The target is a periplasmic protein from Prevotella, possibly just one of its domains.

Target sequence: MKKIVLTMVALLSMNLAYAGSGIAAPADEAKVYDMSVNYRKLGMCLGLDYDQMDAVEMIHKRFCDDMMEAAAAEKDKQEELLQKAVLRDLRYMRAVLDQRQYRKYQQLLNVTLRNRGLIK

Starting nanobody, numbered sequentially: QVQLQESGGGLVQAGGSLRLSCATSTHTSKIVIVAWFRQAPGKEREFVAVLLWSEDSADYANSVKNRFTISRDNAKNTVYLQMNSLKPEDTAVYYCAAFSERPSSEGPGSNFNWGQGTQVTVSS

The two are predicted to dock like this:
């Protein structure tokens, strides 16, 4: 398992580890939409400089808000809102990250979403 | 580096409007994002709005959505924040900030720069 993927998955899993062992709890649907992260550790994982860290935090906080909005929406709208949130987040991240950092970010995001059952 | 200068702040009654300006340096092709933040006394600086330069697309904090509009004027190298339906809780110092790429002659890297701020006061 790649060191970067293992580290970020462990961080995100520890933020949600007390919610389950990778199986989403049926009664806590909104909790799987909580994309909160430790930004210092995310920045270390991606190799961000201080200016990038500020930009990434701003972008990611917006993504977290979008995901919680999706969680609160009607079930038939949630997938659409999730897809829009992810696309917007990646559009801004591509703009502020270099190619290697962006690929790492995409990998971490995809693993997180898959582990939470939000994508296949 | 990109230099940022805010203007357009002032005193306005609730329900009123103001337009803030953020003048950028002459090298706007290096800008990636311009954002507005605000800071009320005793509170942390909070996000207001952001413009993605290459796509001319905008996003907003929920507290200002549908009341504020961020835009730019390419000819003037200026970003605006149009603030309508102002409320006393909008009272703050408003800062523009820009994330930019360094010129290639200076090597790889980035800058996230802040303006000096402009005071907006909304009376009830």
């Amino acid at each position: 398992m790649k060191k970067i993927v293992l580290t970020m998955v462990a961080l995100l899993s520890m933020n949600l580890a007390y919610a389950g062992s990778g199986i989403a709890a049926p009664a806590d649907e909104a909790k799987v939409y909580d994309m909160s992260v430790n930004y210092r550790k995310l920045g270390m994982c991606l190799g961000l400089d201080y200016d990038q860290m500020d930009a990434v935090e701003m972008i990611h906080k917006r993504f977290c808000d979008d995901m919680m909005e999706a969680a609160a929406a009607e079930k038939d709208k949630q997938e659409e809102l999730l897809q829009k949130a992810v696309l917007r987040d990646l559009r801004y991240m591509r703009a502020v990250l270099d190619q290697r950092q962006y690929r790492k970010y995409q990998q971490l995001l995809n693993v997180t979403l898959r582990n939470r059952g939000l994508i296949k | 580096q990109v230099q940022l200068q805010e203007s357009g702040g002032g005193l306005v009654q609730a329900g009123g409007s103001l337009r803030l300006s953020c003048a950028t340096s002459t090298h706007t092709s290096k800008i990636v994002i311009v954002a507005w933040f605000r800071q009320a006394p005793g509170k942390e600086r909070e996000f207001v709005a952001v413009l993605l330069w290459s796509e001319d697309s905008a996003d907003y904090a929920n507290s200002v959505k549908n009341r504020f509009t961020i835009s730019r004027d390419n000819a003037k190298n200026t970003v605006y924040l149009q603030m309508n339906s102002l409320k006393p809780e909008d009272t703050a110092v408003y800062y523009c900030a820009a994330f930019s790429e360094r010129p290639s002659s200076e090597g790889p890297g980035s800058n996230f720069n802040w303006g000096q701020g402009t005071q907006v006061t909304v009376s009830s």

All structures and binding effects here are computed predictions, not measurements.

## Position 110

Basically, S110R pushes predicted binding sharply upward. In the binder's CDR3, Ser110 only grazes target Asp49, Asp51 and Gln52, while arginine hydrogen-bonds to the backbone of target Ala95. Its reach and positive charge probably suit this acidic neighborhood, although binder Tyr60 loses a backbone hydrogen bond. This variant becomes the parent sequence, the base for further substitutions.

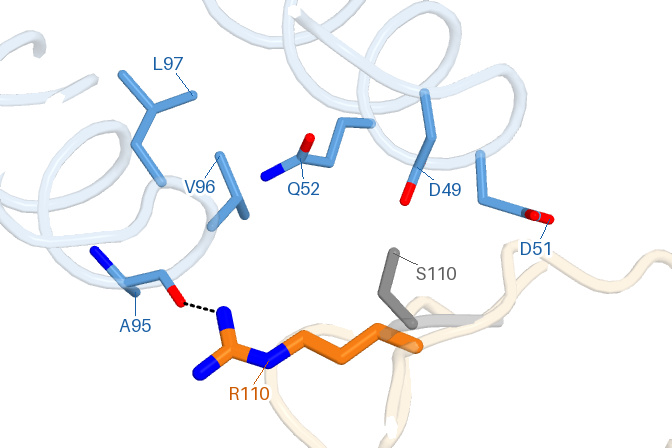
S110R (old side chain gray, new orange) with target residues in blue, including Asp51, Gln52 and Ala95. Dashes in these pictures mark polar contacts in a single prediction; some don't hold up in repeat predictions, and the text doesn't count them.

## Positions 50, 55, 59 and 110

V50Y, E55I, D59F and R110F together are predicted to be far worse. In the parent sequence, Val50 rests against target Tyr92, Glu55 and Asp59 form salt bridges with target Arg91 and Arg88, and Arg110 bonds to target Ala95. The variant cannot be placed reliably on the target. Trading three charges for hydrophobic groups may be responsible, but no single substitution can be blamed.

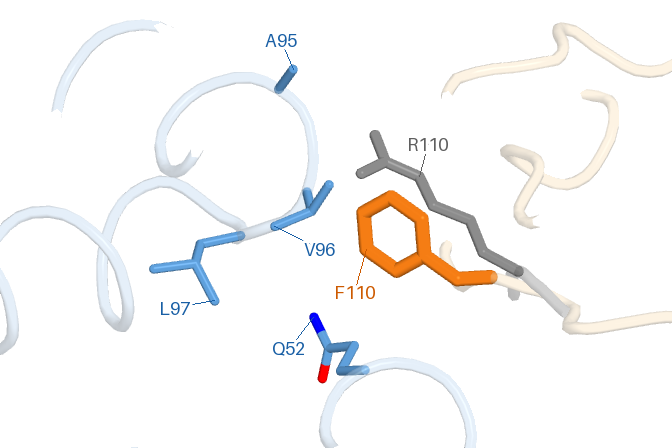
R110F with target Gln52, Ala95, Val96 and Leu97.

## Position 32

With V32F, the modeled complex seems more loosely bound. Val32 in CDR1 sits against target Ala95, which phenylalanine hardly reaches, and binder Phe112 loses contact with target Ala55. The ring may be the wrong shape for this spot.

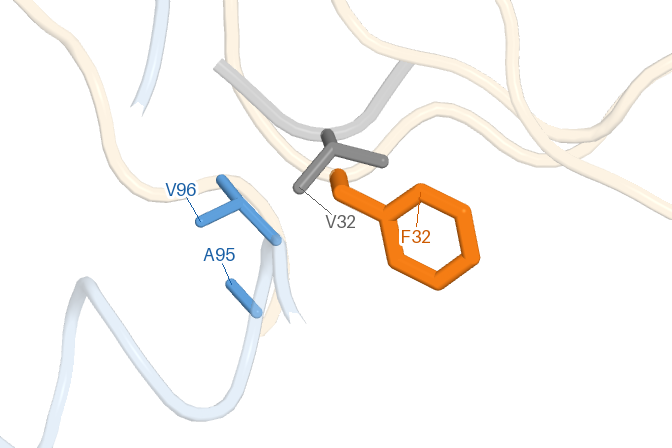
V32F with target Ala95 and Val96.

## Position 57

S57L versus the parent sequence: predicted advantage to the variant, which is carried forward. Ser57 in CDR2 only brushes target Arg91 and Tyr92. Leucine packs against both, and its backbone hydrogen-bonds to Tyr92, while binder Ala58 gains a backbone bond to target Arg88. Covering the tyrosine ring and the arginine's hydrocarbon stem likely helps.

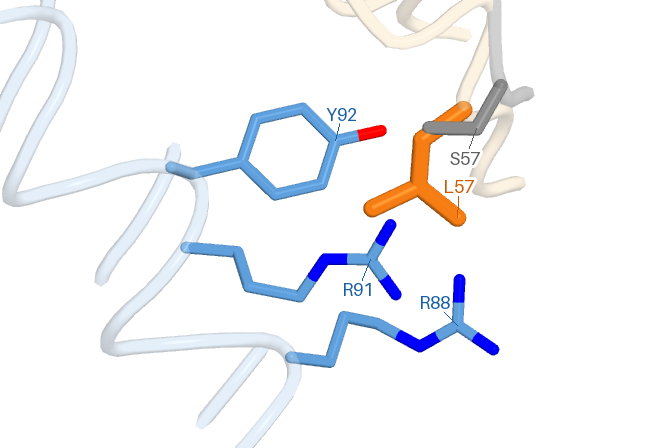
S57L with target Arg88, Arg91 and Tyr92.

## Positions 51, 57, 110 and 111

Basically, combining L51R, L57Y, R110G and N111D pushes predicted binding steeply downward. Tyr57 keeps leucine's contacts, and binder position 51 stays marginal. Gly110, however, gives up the bond to target Ala95, and Asp111 brings negative charge close to target Asp51. Those two CDR3 changes are plausible culprits, though neither is isolated here.

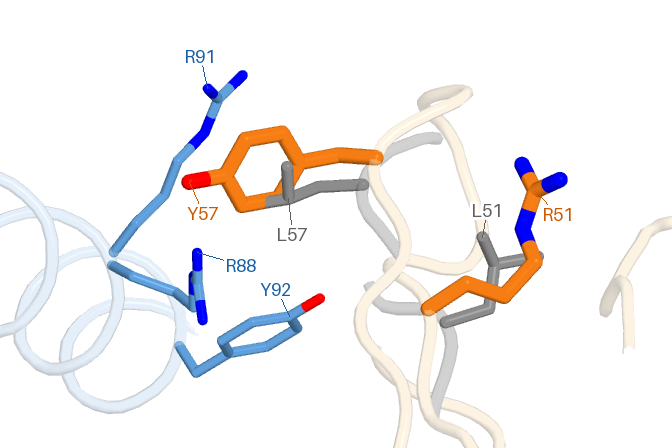
L57Y and L51R with target Arg88, Arg91 and Tyr92.

## Positions 35, 55, 59 and 102

For A35Y, E55Q, D59Y and R102N, the computed call is worse. Tyr35 adds a hydrogen bond to the backbone of target Ile59, and Tyr59 adds one to target Asp66. But salt bridges disappear, from binder 55 to target Arg91 and Arg94 and from binder 59 to target Arg62. Binder Ile33 and Phe47 also leave target Met58, while position 102 makes no lasting contact. The losses apparently outweigh the gains.

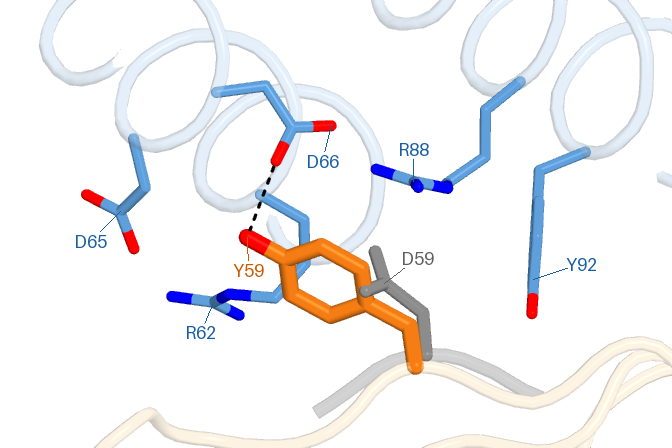
D59Y with target Arg62, Asp66, Arg88 and Tyr92.

## Positions 51, 57, 59 and 111

With L51N, L57F, D59E and N111E, the modeled complex seems less tightly held. Phe57 preserves leucine's contacts, Glu59 shifts the salt bridge from target Arg62 to Arg88, and binder positions 51 and 111 remain peripheral. Binder Ile33, Ala35 and Phe47 all lose contact with target Met58, which may explain the decline.

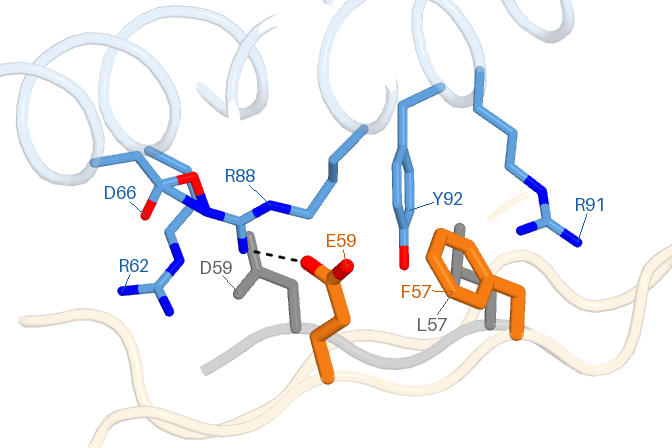
D59E and L57F with target Arg62, Arg88, Arg91 and Tyr92.

## Position 55

E55K versus the parent sequence: predicted advantage to the parent. Glu55 pairs with target Arg91 and Arg94, whereas lysine finds no steady partner, and binder Leu57 slips off Arg91. A positive charge is probably unwelcome beside two arginines.

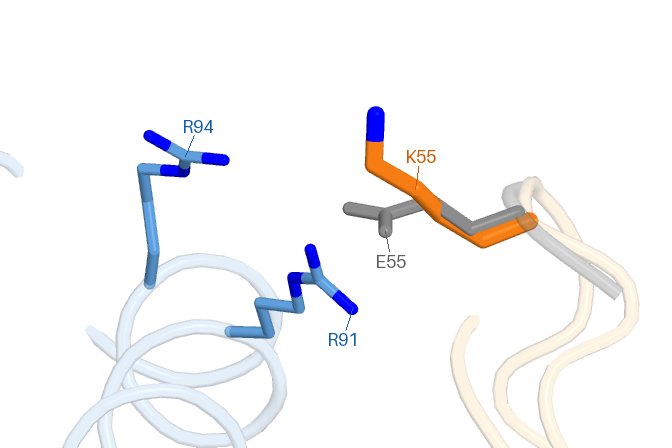
E55K with target Arg91 and Arg94.

## Positions 30, 55, 57 and 102

Basically, K30R, E55D, L57S and R102S together push predicted binding downward. The shorter Asp55 forms neither of glutamate's salt bridges. Ser57 keeps its backbone bond to target Tyr92 but loses the packing on Arg91 and Tyr92, which fits leucine's earlier benefit. Binder positions 30 and 102 have no stable contacts before or after.

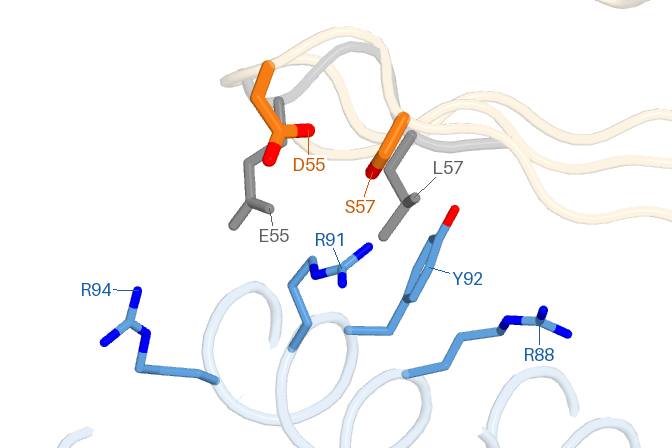
L57S and E55D with target Arg88, Arg91, Tyr92 and Arg94.

## Position 111

For N111K, the computed call is no real difference. Lysine lies against target Asp51, which asparagine only skims, but forms no salt bridge. Gains elsewhere may be offset as binder Ile33 and Ala35 leave target Met58. The parent sequence stays.

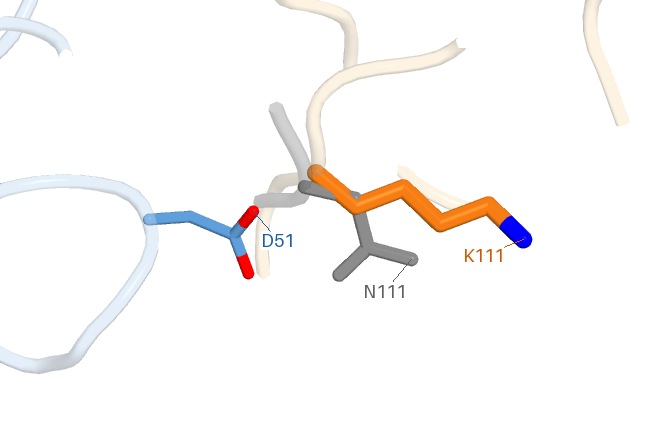
N111K with target Asp51.

## Position 58

With A58Y, the modeled complex seems more loosely bound. The backbone of binder Ala58 hydrogen-bonds to target Arg88. Tyrosine loses that bond and only grazes target Tyr92, so its bulk may disturb the backbone's position for little return.

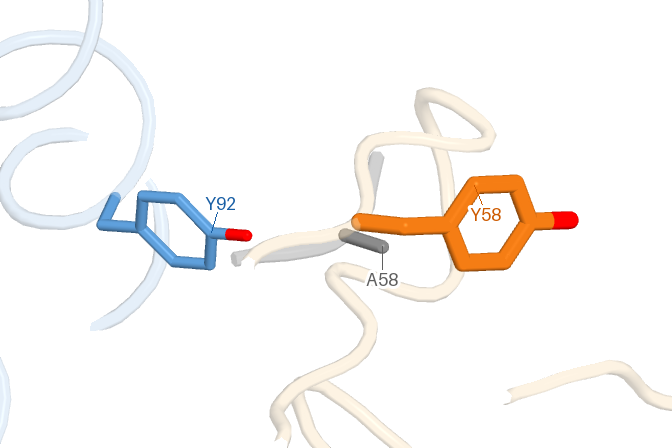
A58Y with target Tyr92.

## Back to position 32

V32I versus the parent sequence: a predicted tie, so the parent stays. Isoleucine rests on target Ala95 just as valine does, and binder Asn62 loses a hydrogen bond to target Glu69. Either branched side chain seems to fit.

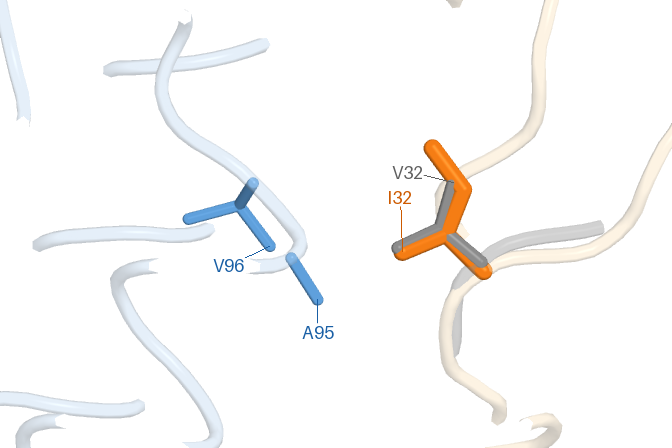
V32I with target Ala95 and Val96.

## Back to position 111

Basically, N111R leaves predicted binding about where it was, and is not kept. Like asparagine, arginine hardly meets target Asp51. An opposite charge nearby seems to offer little unless the two actually pair.

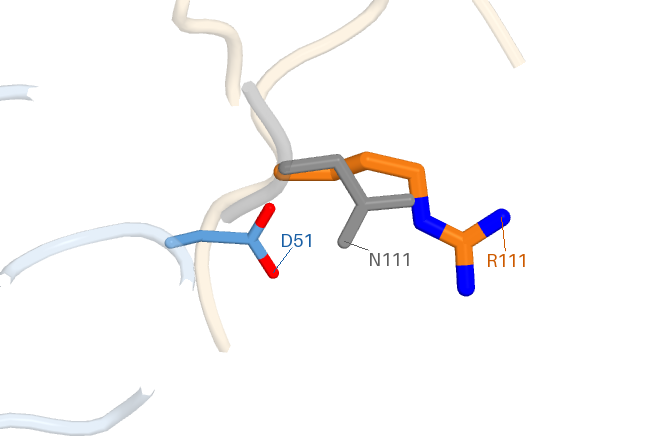
N111R with target Asp51.

## Positions 32, 33, 55 and 109

For V32I, I33L, E55G and G109R, the computed call is better, and all four enter the parent sequence. Ile32 and Leu33 maintain the contacts with target Ala95 and Met58, while Arg109 has no regular partner. Gly55 surrenders both salt bridges, but binder Ser54 gains a backbone hydrogen bond to target Arg91, and binder Arg110 packs against target Gln52. Glycine's flexibility may let CDR2 settle differently, though the gain belongs to the set.

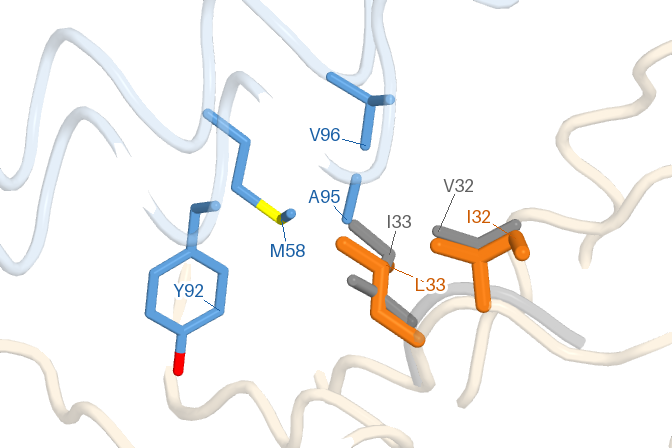
I33L and V32I with target Met58, Tyr92, Ala95 and Val96.

## Position 99

With F99N, the complex is predicted to be far more loosely bound. Phe99 in CDR3 nestles among target Asp51, Gln52, Ala55 and Val96, and with asparagine no dependable binding arrangement emerges. The ring is likely an anchor that a small polar group cannot replace.

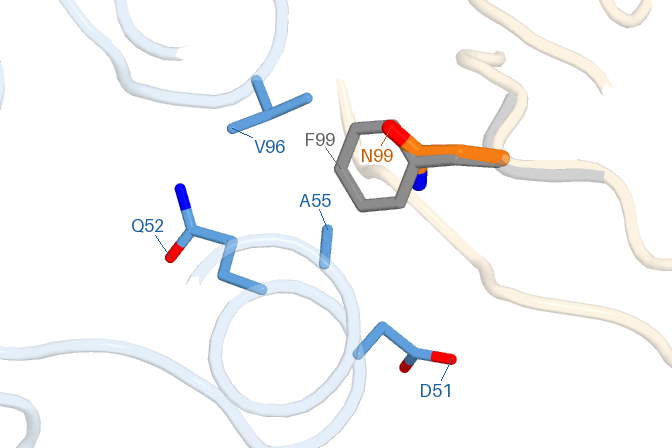
F99N, with the variant laid onto the earlier design's pose, beside target Asp51, Gln52, Ala55 and Val96.

## Position 112

F112H versus the parent sequence: predicted advantage to the parent. Histidine retains the backbone hydrogen bond to target Asp51 and the packing on Asp51 and Asp54, but loses target Ala55 and Met58. The smaller, more polar ring seems a poorer match for those hydrophobic residues.

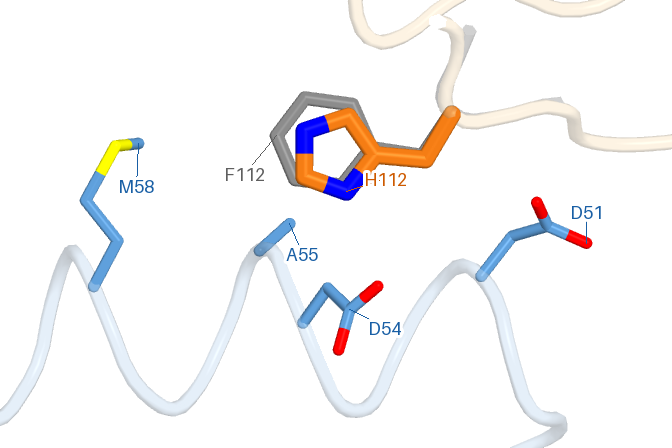
F112H with target Asp51, Asp54, Ala55 and Met58.

## Position 32 again

Basically, I32P pushes predicted binding far downward. Proline still meets target Ala95, and binder Arg110 gains backbone bonds to the target. But binder Leu33 and Ala35 leave target Met58, and binder Phe47 leaves target Arg62. Proline's rigid backbone may reshape CDR1 and shift the interface.

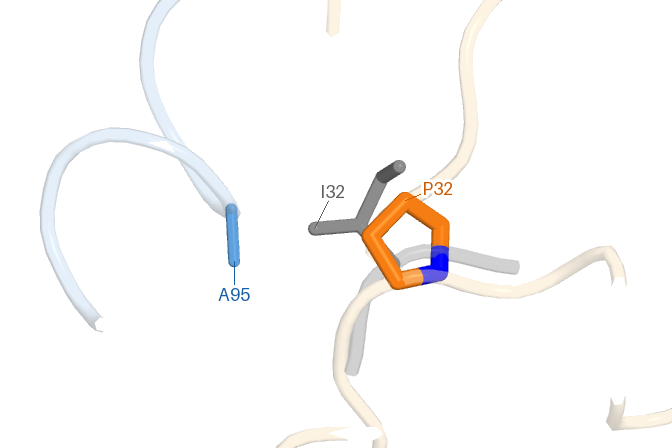
I32P beside target Ala95, with the old binder laid onto the new pose.

## What this target wants

The best design carries V32I, I33L, E55G, S57L, G109R and S110R. It has a confidently modeled interface and is predicted to bind far better than the starting nanobody.

Final sequence: QVQLQESGGGLVQAGGSLRLSCATSTHTSKIILVAWFRQAPGKEREFVAVLLWSGDLADYANSVKNRFTISRDNAKNTVYLQMNSLKPEDTAVYYCAAFSERPSSEGPRRNFNWGQGTQVTVSS

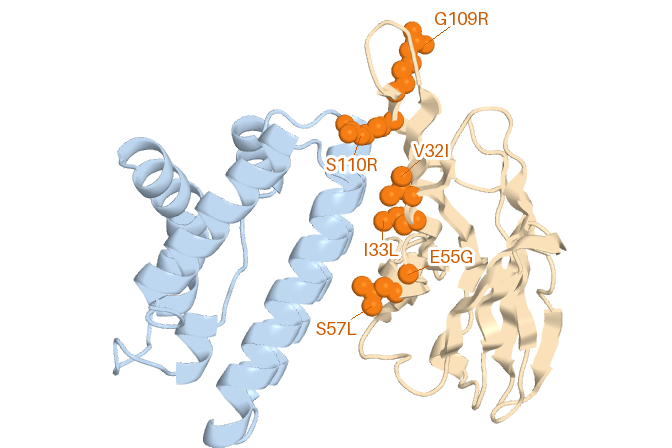
The final complex, with the target pale blue, the binder pale orange and side chains that differ from the start as orange spheres.

The predictions favor hydrophobic coverage of the target's helices. Binder Phe99 and Phe112 cover the surface around target Asp51 and Ala55. Binder Leu33, Ala35, Phe37, Phe47 and Val50 gather around target Met58, while Val50, Leu52 and Leu57 meet target Tyr92. Binder position 32 suits valine or isoleucine against target Ala95.

Among polar contacts, the models favor arginine at binder 110, although it ends up against target Gln52 rather than bonded to Ala95. The best design also keeps Asp59 paired with target Arg62, and alanine at binder 58, whose backbone bonds to target Arg88. The salt bridges at binder 55 appear dispensable in the right combination, and positive charge at 111 adds little.

The predictions argue against phenylalanine or proline at binder 32, lysine at 55, tyrosine at 58, and smaller, more polar replacements for Phe99 and Phe112.